# Fitting a minibinder to a Brassica Sina-like RING finger protein

A phenylalanine on a loop is the landmark of this site on the target, a Brassica E3 ubiquitin-protein ligase with a Sina-like RING finger domain. The binder is a helical miniprotein of 66 residues. All structures and changes in binding described here come from computer prediction, with nothing measured at the bench.

Target sequence: MEGCSEDENGSNNSITQKRQRTSTESEEKKKRTGTLLDLDATDCPVCFDSLTIPIFQCENGHIACSTCCGKLSQKCATCSLPTLSRNRALERILELLTVPCPNAGCSQTVPYAETSTHVNHCAYTHRPCPFS

Starting design: PSPLMRELLRINPRIAMRWQRRLEHASAEEMYRLRAQIMAERPSSPAERREMKRVLRRMAREKENQ

Predicted complex (target, then binder):
């Protein structure tokens, strides 16, 4: 019952400018977007593979994927503190994140969790540069 | 130094020199810790970080094959 929107018709004279209790849809800024300048920000800092949920962290905030936590006996690669807590905030962000397809030529963007599935079935799959 | 170590020195000599002995003597298991510790020094650009990760991943793979 917090701060009532007094009446749902909040458009009264000058005071109703404080009626920010508009419907959720009228806030429109609920869908925020941004661009990751460096996609490796979502990679595991230990194995360099793409992060998958669950993501673990130490008390200093260093993260690792579950595979690396197992290989490191649940100790942080950087500070050796336990990595027993999940980073739920980062997990939530990854669930909402969309990323461009990494295959050259593909212009699609896909949910982060579906990236490997898309990459393996994309029309541009496996077009590696022959120069290596 | 090995070809991969020379490549790392070319990409970022300051970080590579600091970690060279540990990288040269690291076991495959130690490479899990070293990769995270080295990249925590925040190489200066995204391109530099990508190249360093590529080299470090190859070093780890070579040690696993020994």
């Amino acid at each position: 019952m917090e701060g009532c929107s007094e009446d749902e018709n909040g458009s009264n004279n000058s005071i109703t400018q404080k009626r920010q209790r508009t419907s959720t849809e009228s806030e429109e800024k609920k869908k925020r977007t941004g661009t990751l300048l460096d996609l490796d920000a979502t990679d595991c800092p230990v194995c360099f593979d793409s992060l998958t949920i669950p993501i673990f962290q130490c008390e200093n905030g260093h993260i690792a994927c579950s595979t690396c936590c197992g290989k490191l006996s649940q100790k942080c690669a950087t500070c050796s503190l336990p990595t027993l807590s999940r980073n739920r905030a980062l997990e939530r962000i990854l669930e909402l994140l969309t990323v461009p397809c990494p295959n050259a030529g593909c212009s699609q963007t896909v949910p982060y969790a579906e990236t490997s599935t898309h990459v393996n079935h994309c029309a541009y799959t496996h077009r590696p540069c022959p120069f290596s | 130094p090995s070809p991969l170590m020379r490549e790392l020195l070319r990409i970022n000599p300051r970080i590579a020199m600091r970690w060279q002995r540990r990288l040269e003597h690291a076991s495959a298991e130690e490479m899990y810790r070293l990769r995270a510790q080295i990249m925590a020094e925040r190489p200066s650009s995204p391109a530099e970080r990508r190249e360093m990760k590529r080299v470090l991943r190859r070093m780890a793979r070579e040690k696993e094959n020994q």

That phenylalanine, Phe48, is surrounded by Arg35 and Met39 from the binder's third helix and by Lys53, Leu56 and Arg57 from its fourth. The third helix also covers a largely nonpolar patch of target Val46, Cys68, Lys71, Leu72 and Ala77, while the fourth forms salt bridges with target Asp38 and Asp40. Each trial alters the working design, meaning the best one so far.

## Trial 1

Binder Arg33 rests against target Leu72 and Ala77, and binder Leu56 against target Phe48. What do Arg33His and Leu56Phe do together?

Prediction: Predicted affinity decreases sharply, and the binder can no longer be placed reliably on the target. Without a dependable structure, neither change can be singled out. The starting design remains the working design.

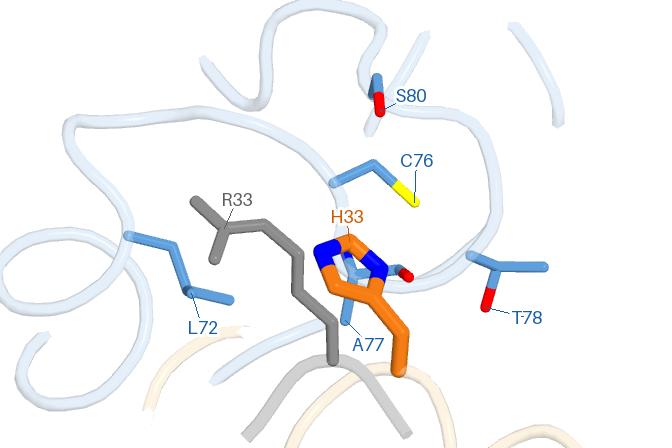
Binder Arg33His, with the old side chain gray, the new one orange, and target Leu72, Cys76, Ala77, Thr78 and Ser80 blue. Only one of the repeated predictions is pictured each time, with dashes for its possible hydrogen bonds; the description keeps to bonds found in a majority of the models.

## Trial 2

Binder Gln37 hydrogen-bonds to the backbone of target Ala77, while binder Arg57 lies against target Phe48 and bonds to its backbone. What follows from Gln37Arg and Arg57Lys?

Prediction: Predicted affinity stays about the same, and neither change is kept. Both backbone bonds disappear, as does binder Pro46's contact with target Asp38. Meanwhile binder Lys57, Arg49 and Lys53 gain salt bridges to target Asp49, Asp40 and Asp43, respectively. The gains and losses may simply cancel.

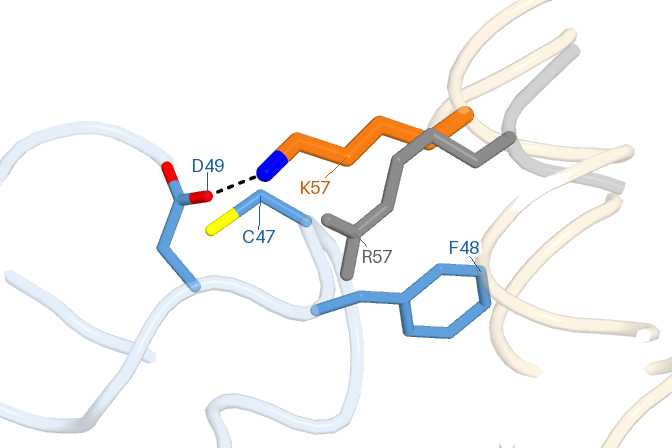
Binder Arg57Lys beside target Cys47, Phe48 and Asp49.

## Trial 3

Binder Lys53 pairs with target Asp40 and touches Phe48, and binder Arg33 meets target Leu72 and Ala77. How do the aromatic replacements Arg33Phe and Lys53Tyr fare?

Prediction: The pair is predicted to diminish binding greatly and is dropped, with no credible arrangement of the complex emerging. One plausible cost is the loss of lysine's positive charge beside an acidic stretch of the target.

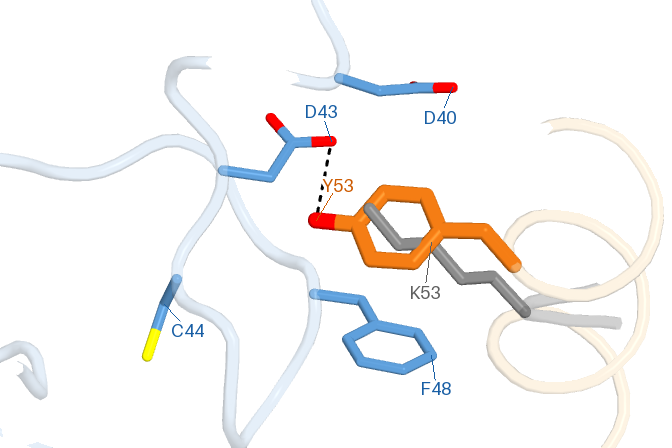
Binder Lys53Tyr with target Asp40, Asp43, Cys44 and Phe48.

## Trial 4

Binder Arg35 hydrogen-bonds to the backbone of target Val46 and leans on Phe48. What if Arg35Phe accompanies Arg33Phe, at the position facing target Leu72 and Ala77?

Prediction: A large decrease in predicted affinity rules the pair out, and the binder's position becomes uncertain. A phenylalanine side chain cannot donate the hydrogen bond to Val46, which may account for part of the loss.

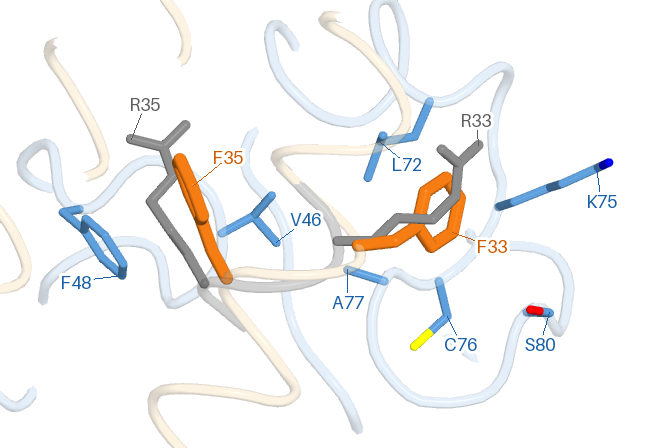
Binder Arg33Phe and Arg35Phe with target Val46, Phe48, Leu72 and Ala77.

## Trial 5

Binder Arg33 contacts target Leu72 and Ala77, and binder Arg57 holds target Phe48. What happens when Arg33Glu and Arg57Glu reverse both charges?

Prediction: Predicted affinity decreases steeply, leaving no trustworthy model of the complex, so the arginines stay. Glutamate at binder position 57 would sit near target Asp49, and repulsion between them is a possible cause.

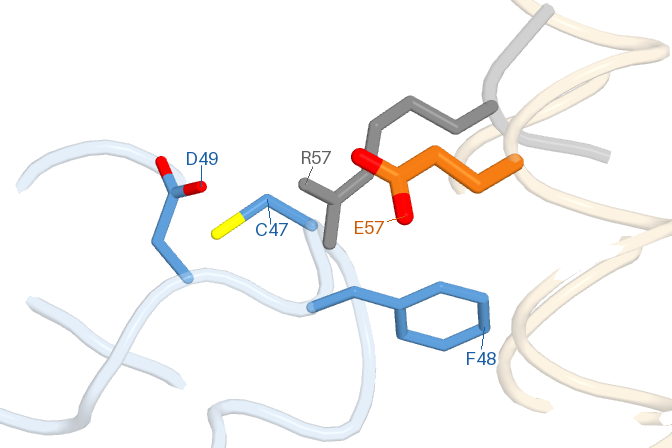
Binder Arg57Glu near target Cys47, Phe48 and Asp49.

## Trial 6

Glu29, on the binder's third helix, only grazes target Lys71, whereas binder Leu56 sits against target Phe48. What is the effect of Glu29Asp with Leu56Phe?

Prediction: These changes are predicted to diminish binding and are set aside. One shortens an acidic side chain and the other enlarges a nonpolar one, but the binder's placement is too uncertain for contacts to explain the result.

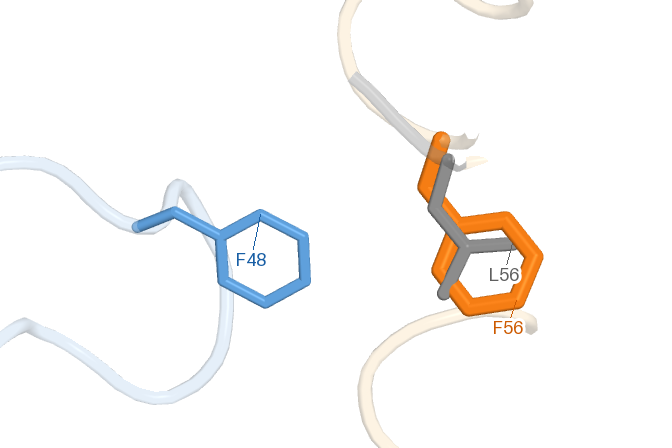
Binder Leu56Phe next to target Phe48.

## Trial 7

Binder Tyr32 covers target Val46, Cys68 and Lys71, and binder Leu56 flanks target Phe48. How does the design respond to Tyr32Gly and Leu56Ala?

Prediction: Predicted affinity decreases greatly, no convincing complex forms in the model, and the working design stands. Both changes remove nonpolar surface, probably weakening the packing in both parts of the site. Glycine may also loosen the third helix.

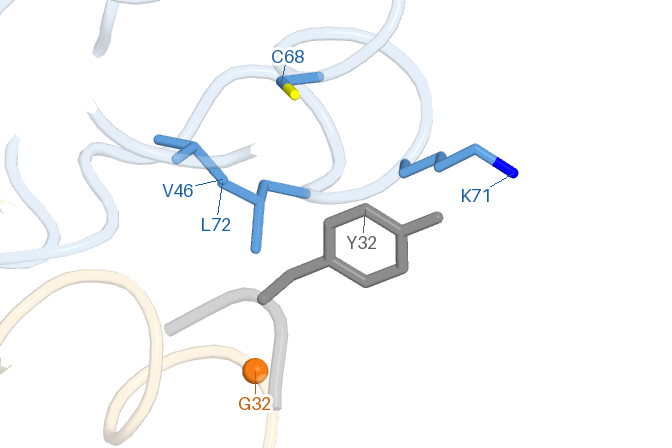
Binder Tyr32Gly, overlaid on the earlier design's pose, with target Val46, Cys68, Lys71 and Leu72.

## Trial 8

With binder Tyr32 still on target Val46, Cys68 and Lys71, and binder Arg57 on target Phe48, what comes of Tyr32Met and Arg57Lys?

Prediction: The pair is predicted to boost binding, and both changes enter the working design. Met32 keeps the tyrosine's partners and also reaches target Leu72. Lys57 stays against Phe48 and forms a salt bridge with target Asp49. Binder Lys53 moves its salt bridge from target Asp40 to Asp43, while binder Ala36 and Pro46 lose touch with target Val46 and Asp38, respectively. Flexible methionine may fit the patch more closely than a rigid ring, though neither change is tested alone.

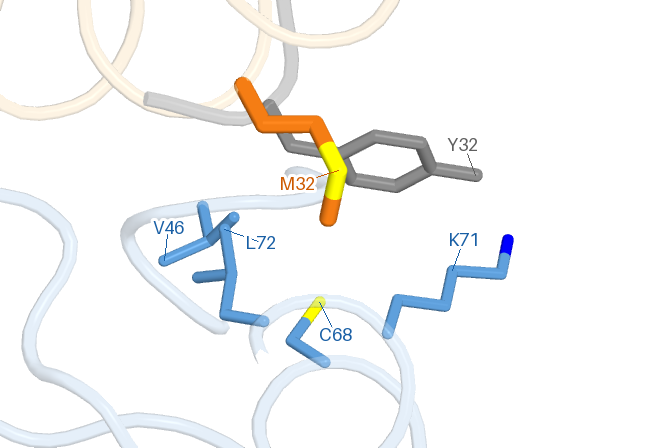
Binder Tyr32Met among target Val46, Cys68, Lys71 and Leu72.

## Trial 9

Binder Lys53 now pairs with target Asp43, bonds to the backbone of target Asp40 and, like binder Leu56, touches target Phe48. What do Lys53Arg and Leu56Ala bring?

Prediction: There is a large decrease in predicted affinity, with no dependable placement, and both are discarded. Arginine keeps the charge, so its bulkier tip or the gap alanine leaves beside Phe48 may be responsible.

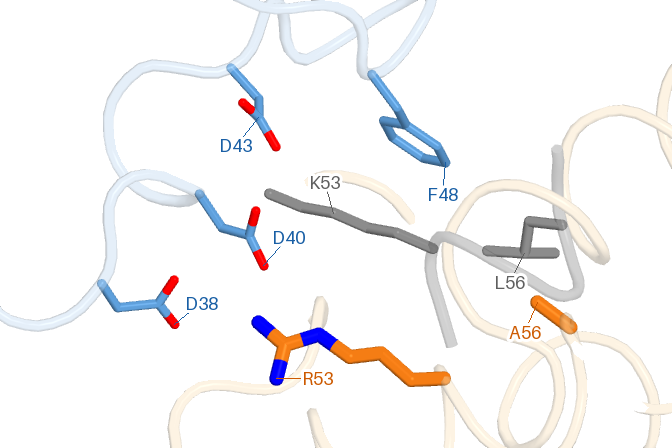
Binder Lys53Arg and Leu56Ala, overlaid on the earlier design's pose, with target Asp38, Asp40, Asp43 and Phe48.

## Trial 10

In the working design, Arg33 touches target Ala77, and Lys53 engages target Asp40, Asp43 and Phe48. Where do Arg33Tyr and Lys53His lead?

Prediction: They are predicted to diminish binding severely and are not kept. The complex is left ill defined. Histidine is shorter than lysine and mostly uncharged at neutral pH, so it may fail to hold the target's aspartates.

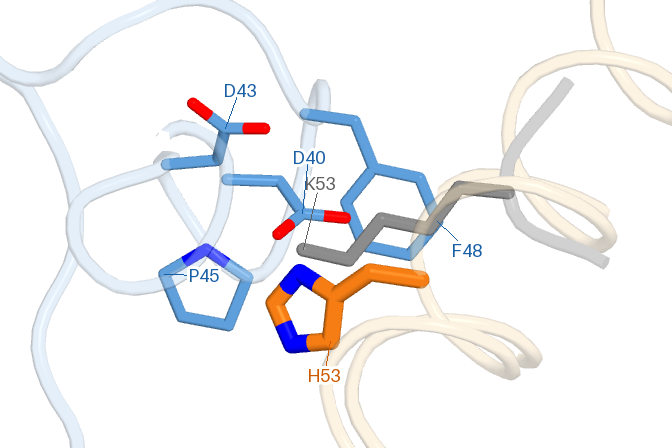
Binder Lys53His with target Asp40, Asp43, Pro45 and Phe48.

## Trial 11

Binder Arg35 and Leu56 both border target Phe48, and the arginine bonds to the backbone of target Val46. What about Arg35Leu with Leu56Lys?

Prediction: Predicted affinity decreases sharply, the binder finds no clear seat, and the working design is unchanged. Leucine's side chain cannot make the hydrogen bond, and lysine puts a charge into a nonpolar contact. Either could be costly.

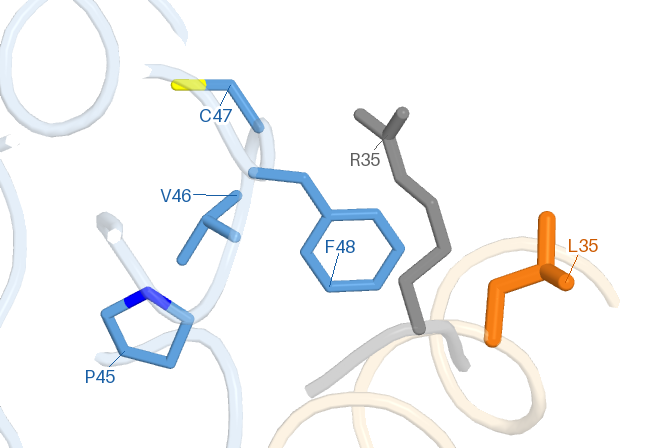
Binder Arg35Leu, overlaid on the earlier design's pose, with target Pro45, Val46, Cys47 and Phe48.

## Trial 12

At those same binder positions, by the target's Val46 backbone and Phe48 ring, how do Arg35Gln and Leu56Phe perform?

Prediction: Predicted affinity increases, and this becomes the working design. Gln35 preserves the bond to Val46, and both new residues lie against Phe48. Elsewhere, binder Glu29 settles on target Leu72 and binder Glu64 forms a salt bridge with target Lys71, although binder Lys53 loses its bridge to target Asp43. Glutamine apparently suffices as a hydrogen-bond donor, and ring-to-ring packing may help. Yet Leu56Phe also appears in the losing pairs of trials 1 and 6, so its value may depend on the residues around it.

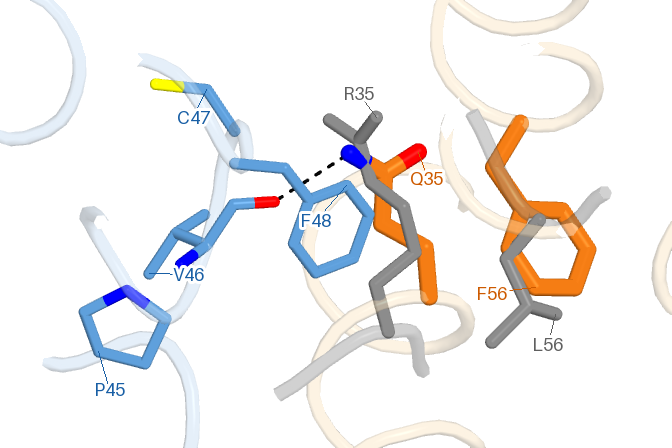
Binder Arg35Gln and Leu56Phe with target Pro45, Val46, Cys47 and Phe48.

## Trial 13

Binder Phe56 and Lys57 both meet target Phe48, and the lysine pairs with target Asp49. What results from Phe56Tyr and Lys57His?

Prediction: The combination is predicted to diminish binding greatly and is rejected, yielding no reliable structure. Histidine probably gives up the salt bridge, and tyrosine's hydroxyl may be awkward to bury.

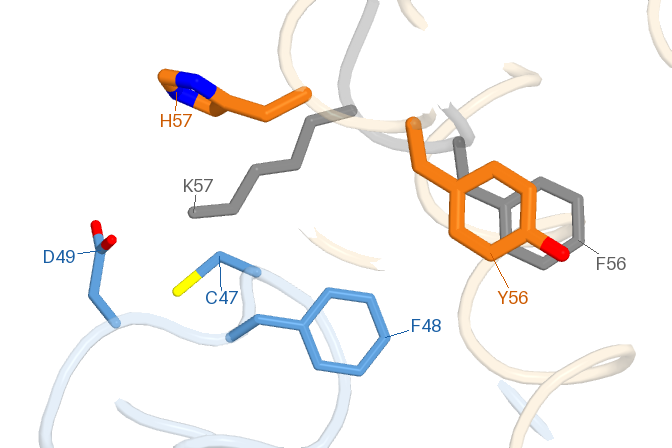
Binder Phe56Tyr and Lys57His with target Cys47, Phe48 and Asp49.

## Trial 14

Binder Gln35 bonds to the backbone of target Val46 and touches Phe48, while Arg49, on the binder's fourth helix, now has no lasting target partner. How do Gln35Met and Arg49Trp compare?

Prediction: Predicted affinity decreases steeply, so neither is retained. Met35 lies against target Cys47 and Phe48 without the backbone bond, Trp49 merely brushes target Asp40, and binder Arg33 regains target Leu72. Nonpolar contact seems a poor substitute for the hydrogen bond, though the tryptophan may share the blame.

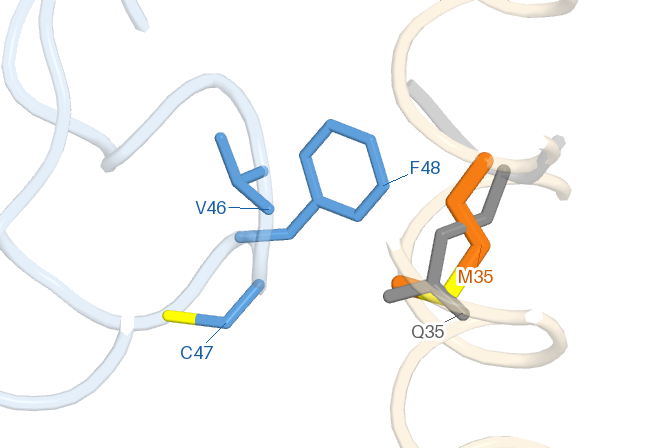
Binder Gln35Met beside target Val46, Cys47 and Phe48.

## Trial 15

Binder Glu29 rests on target Leu72, and binder Arg33 on target Ala77. What happens with Glu29Val and Arg33Tyr?

Prediction: Predicted affinity is essentially unchanged, and the working design stays. Tyr33 covers both Leu72 and Ala77, while Val29 only skims target Lys71 and Leu72. Position 33 can therefore accept a ring here, which suggests that earlier losses involving it may owe much to the accompanying changes.

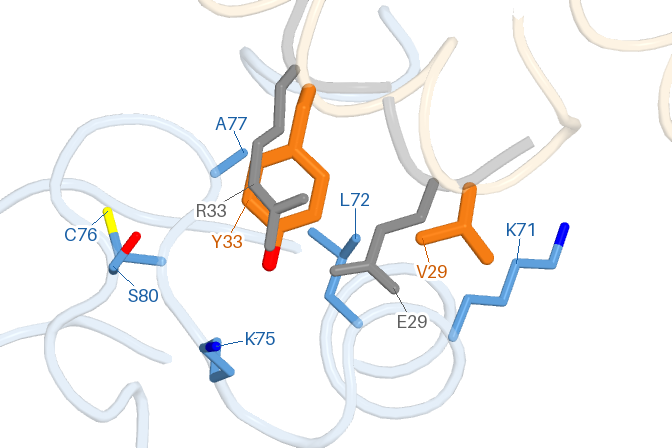
Binder Glu29Val and Arg33Tyr with target Lys71, Leu72, Lys75 and Ala77.

## Trial 16

Binder Met32 spans target Val46, Cys68, Lys71 and Leu72, and binder Gln35 meets the target's Val46 backbone and Phe48. What do Met32Arg and Gln35Arg do?

Prediction: They are predicted to diminish binding greatly and are dropped, with the binder's placement again in doubt. Arginine serves at position 35 in earlier working designs, so the likelier cause is the charge Arg32 brings to a largely nonpolar patch.

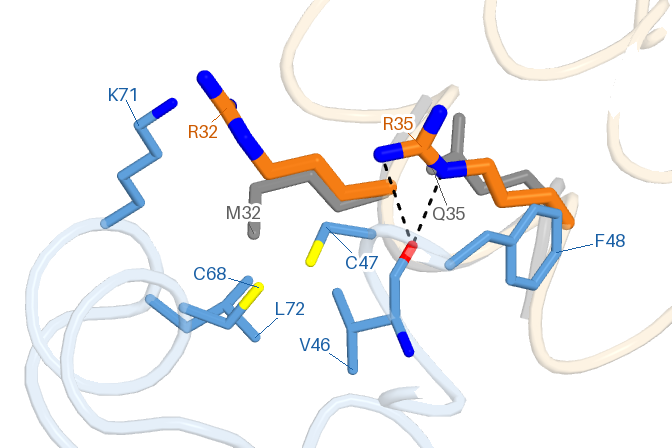
Binder Met32Arg and Gln35Arg with target Val46, Phe48, Cys68, Lys71 and Leu72.

## What does this target want from a binder?

The best design overall comes from trial 12 and carries Tyr32Met, Arg35Gln, Leu56Phe and Arg57Lys. Its predicted affinity is far above that of the starting design, and its interface is modelled with confidence.

Final design: PSPLMRELLRINPRIAMRWQRRLEHASAEEMMRLQAQIMAERPSSPAERREMKRVFKRMAREKENQ

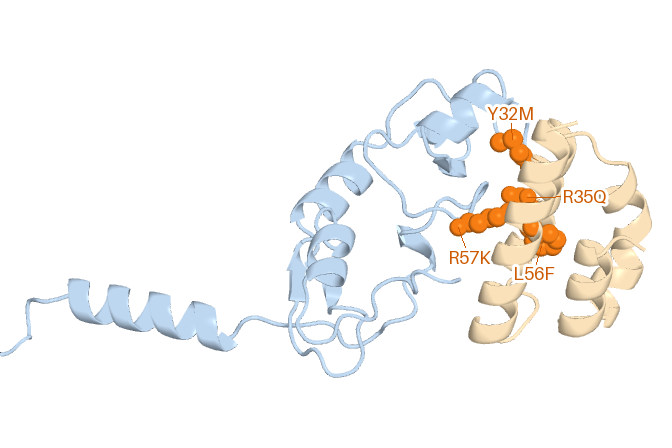
The whole final complex, with the target pale blue, the binder pale orange and the side chains that differ from the start as orange spheres.

The predictions favor enclosing target Phe48, here with binder Gln35, Met39, Lys53, Phe56 and Lys57. Position 35 appears to need a hydrogen-bond donor for the target's Val46 backbone, and position 56 a sizeable nonpolar side chain. Lysine suits positions 53 and 57, offering a carbon chain to the ring and a positive charge to the acidic surroundings, notably target Asp49.

On the neighboring patch, the predictions favor methionine at binder position 32, across target Val46, Cys68, Lys71 and Leu72. In the final model, binder Ala36 also touches target Val46, and binder Glu64 pairs with target Lys71. Binder positions 29 and 33 allow some variation.

Because every change comes in a pair, the things to avoid are inferences. The predictions disfavor glycine or arginine at binder position 32, nonpolar side chains at 35, small or charged ones at 56, and loss of the positive charge at 53 or 57.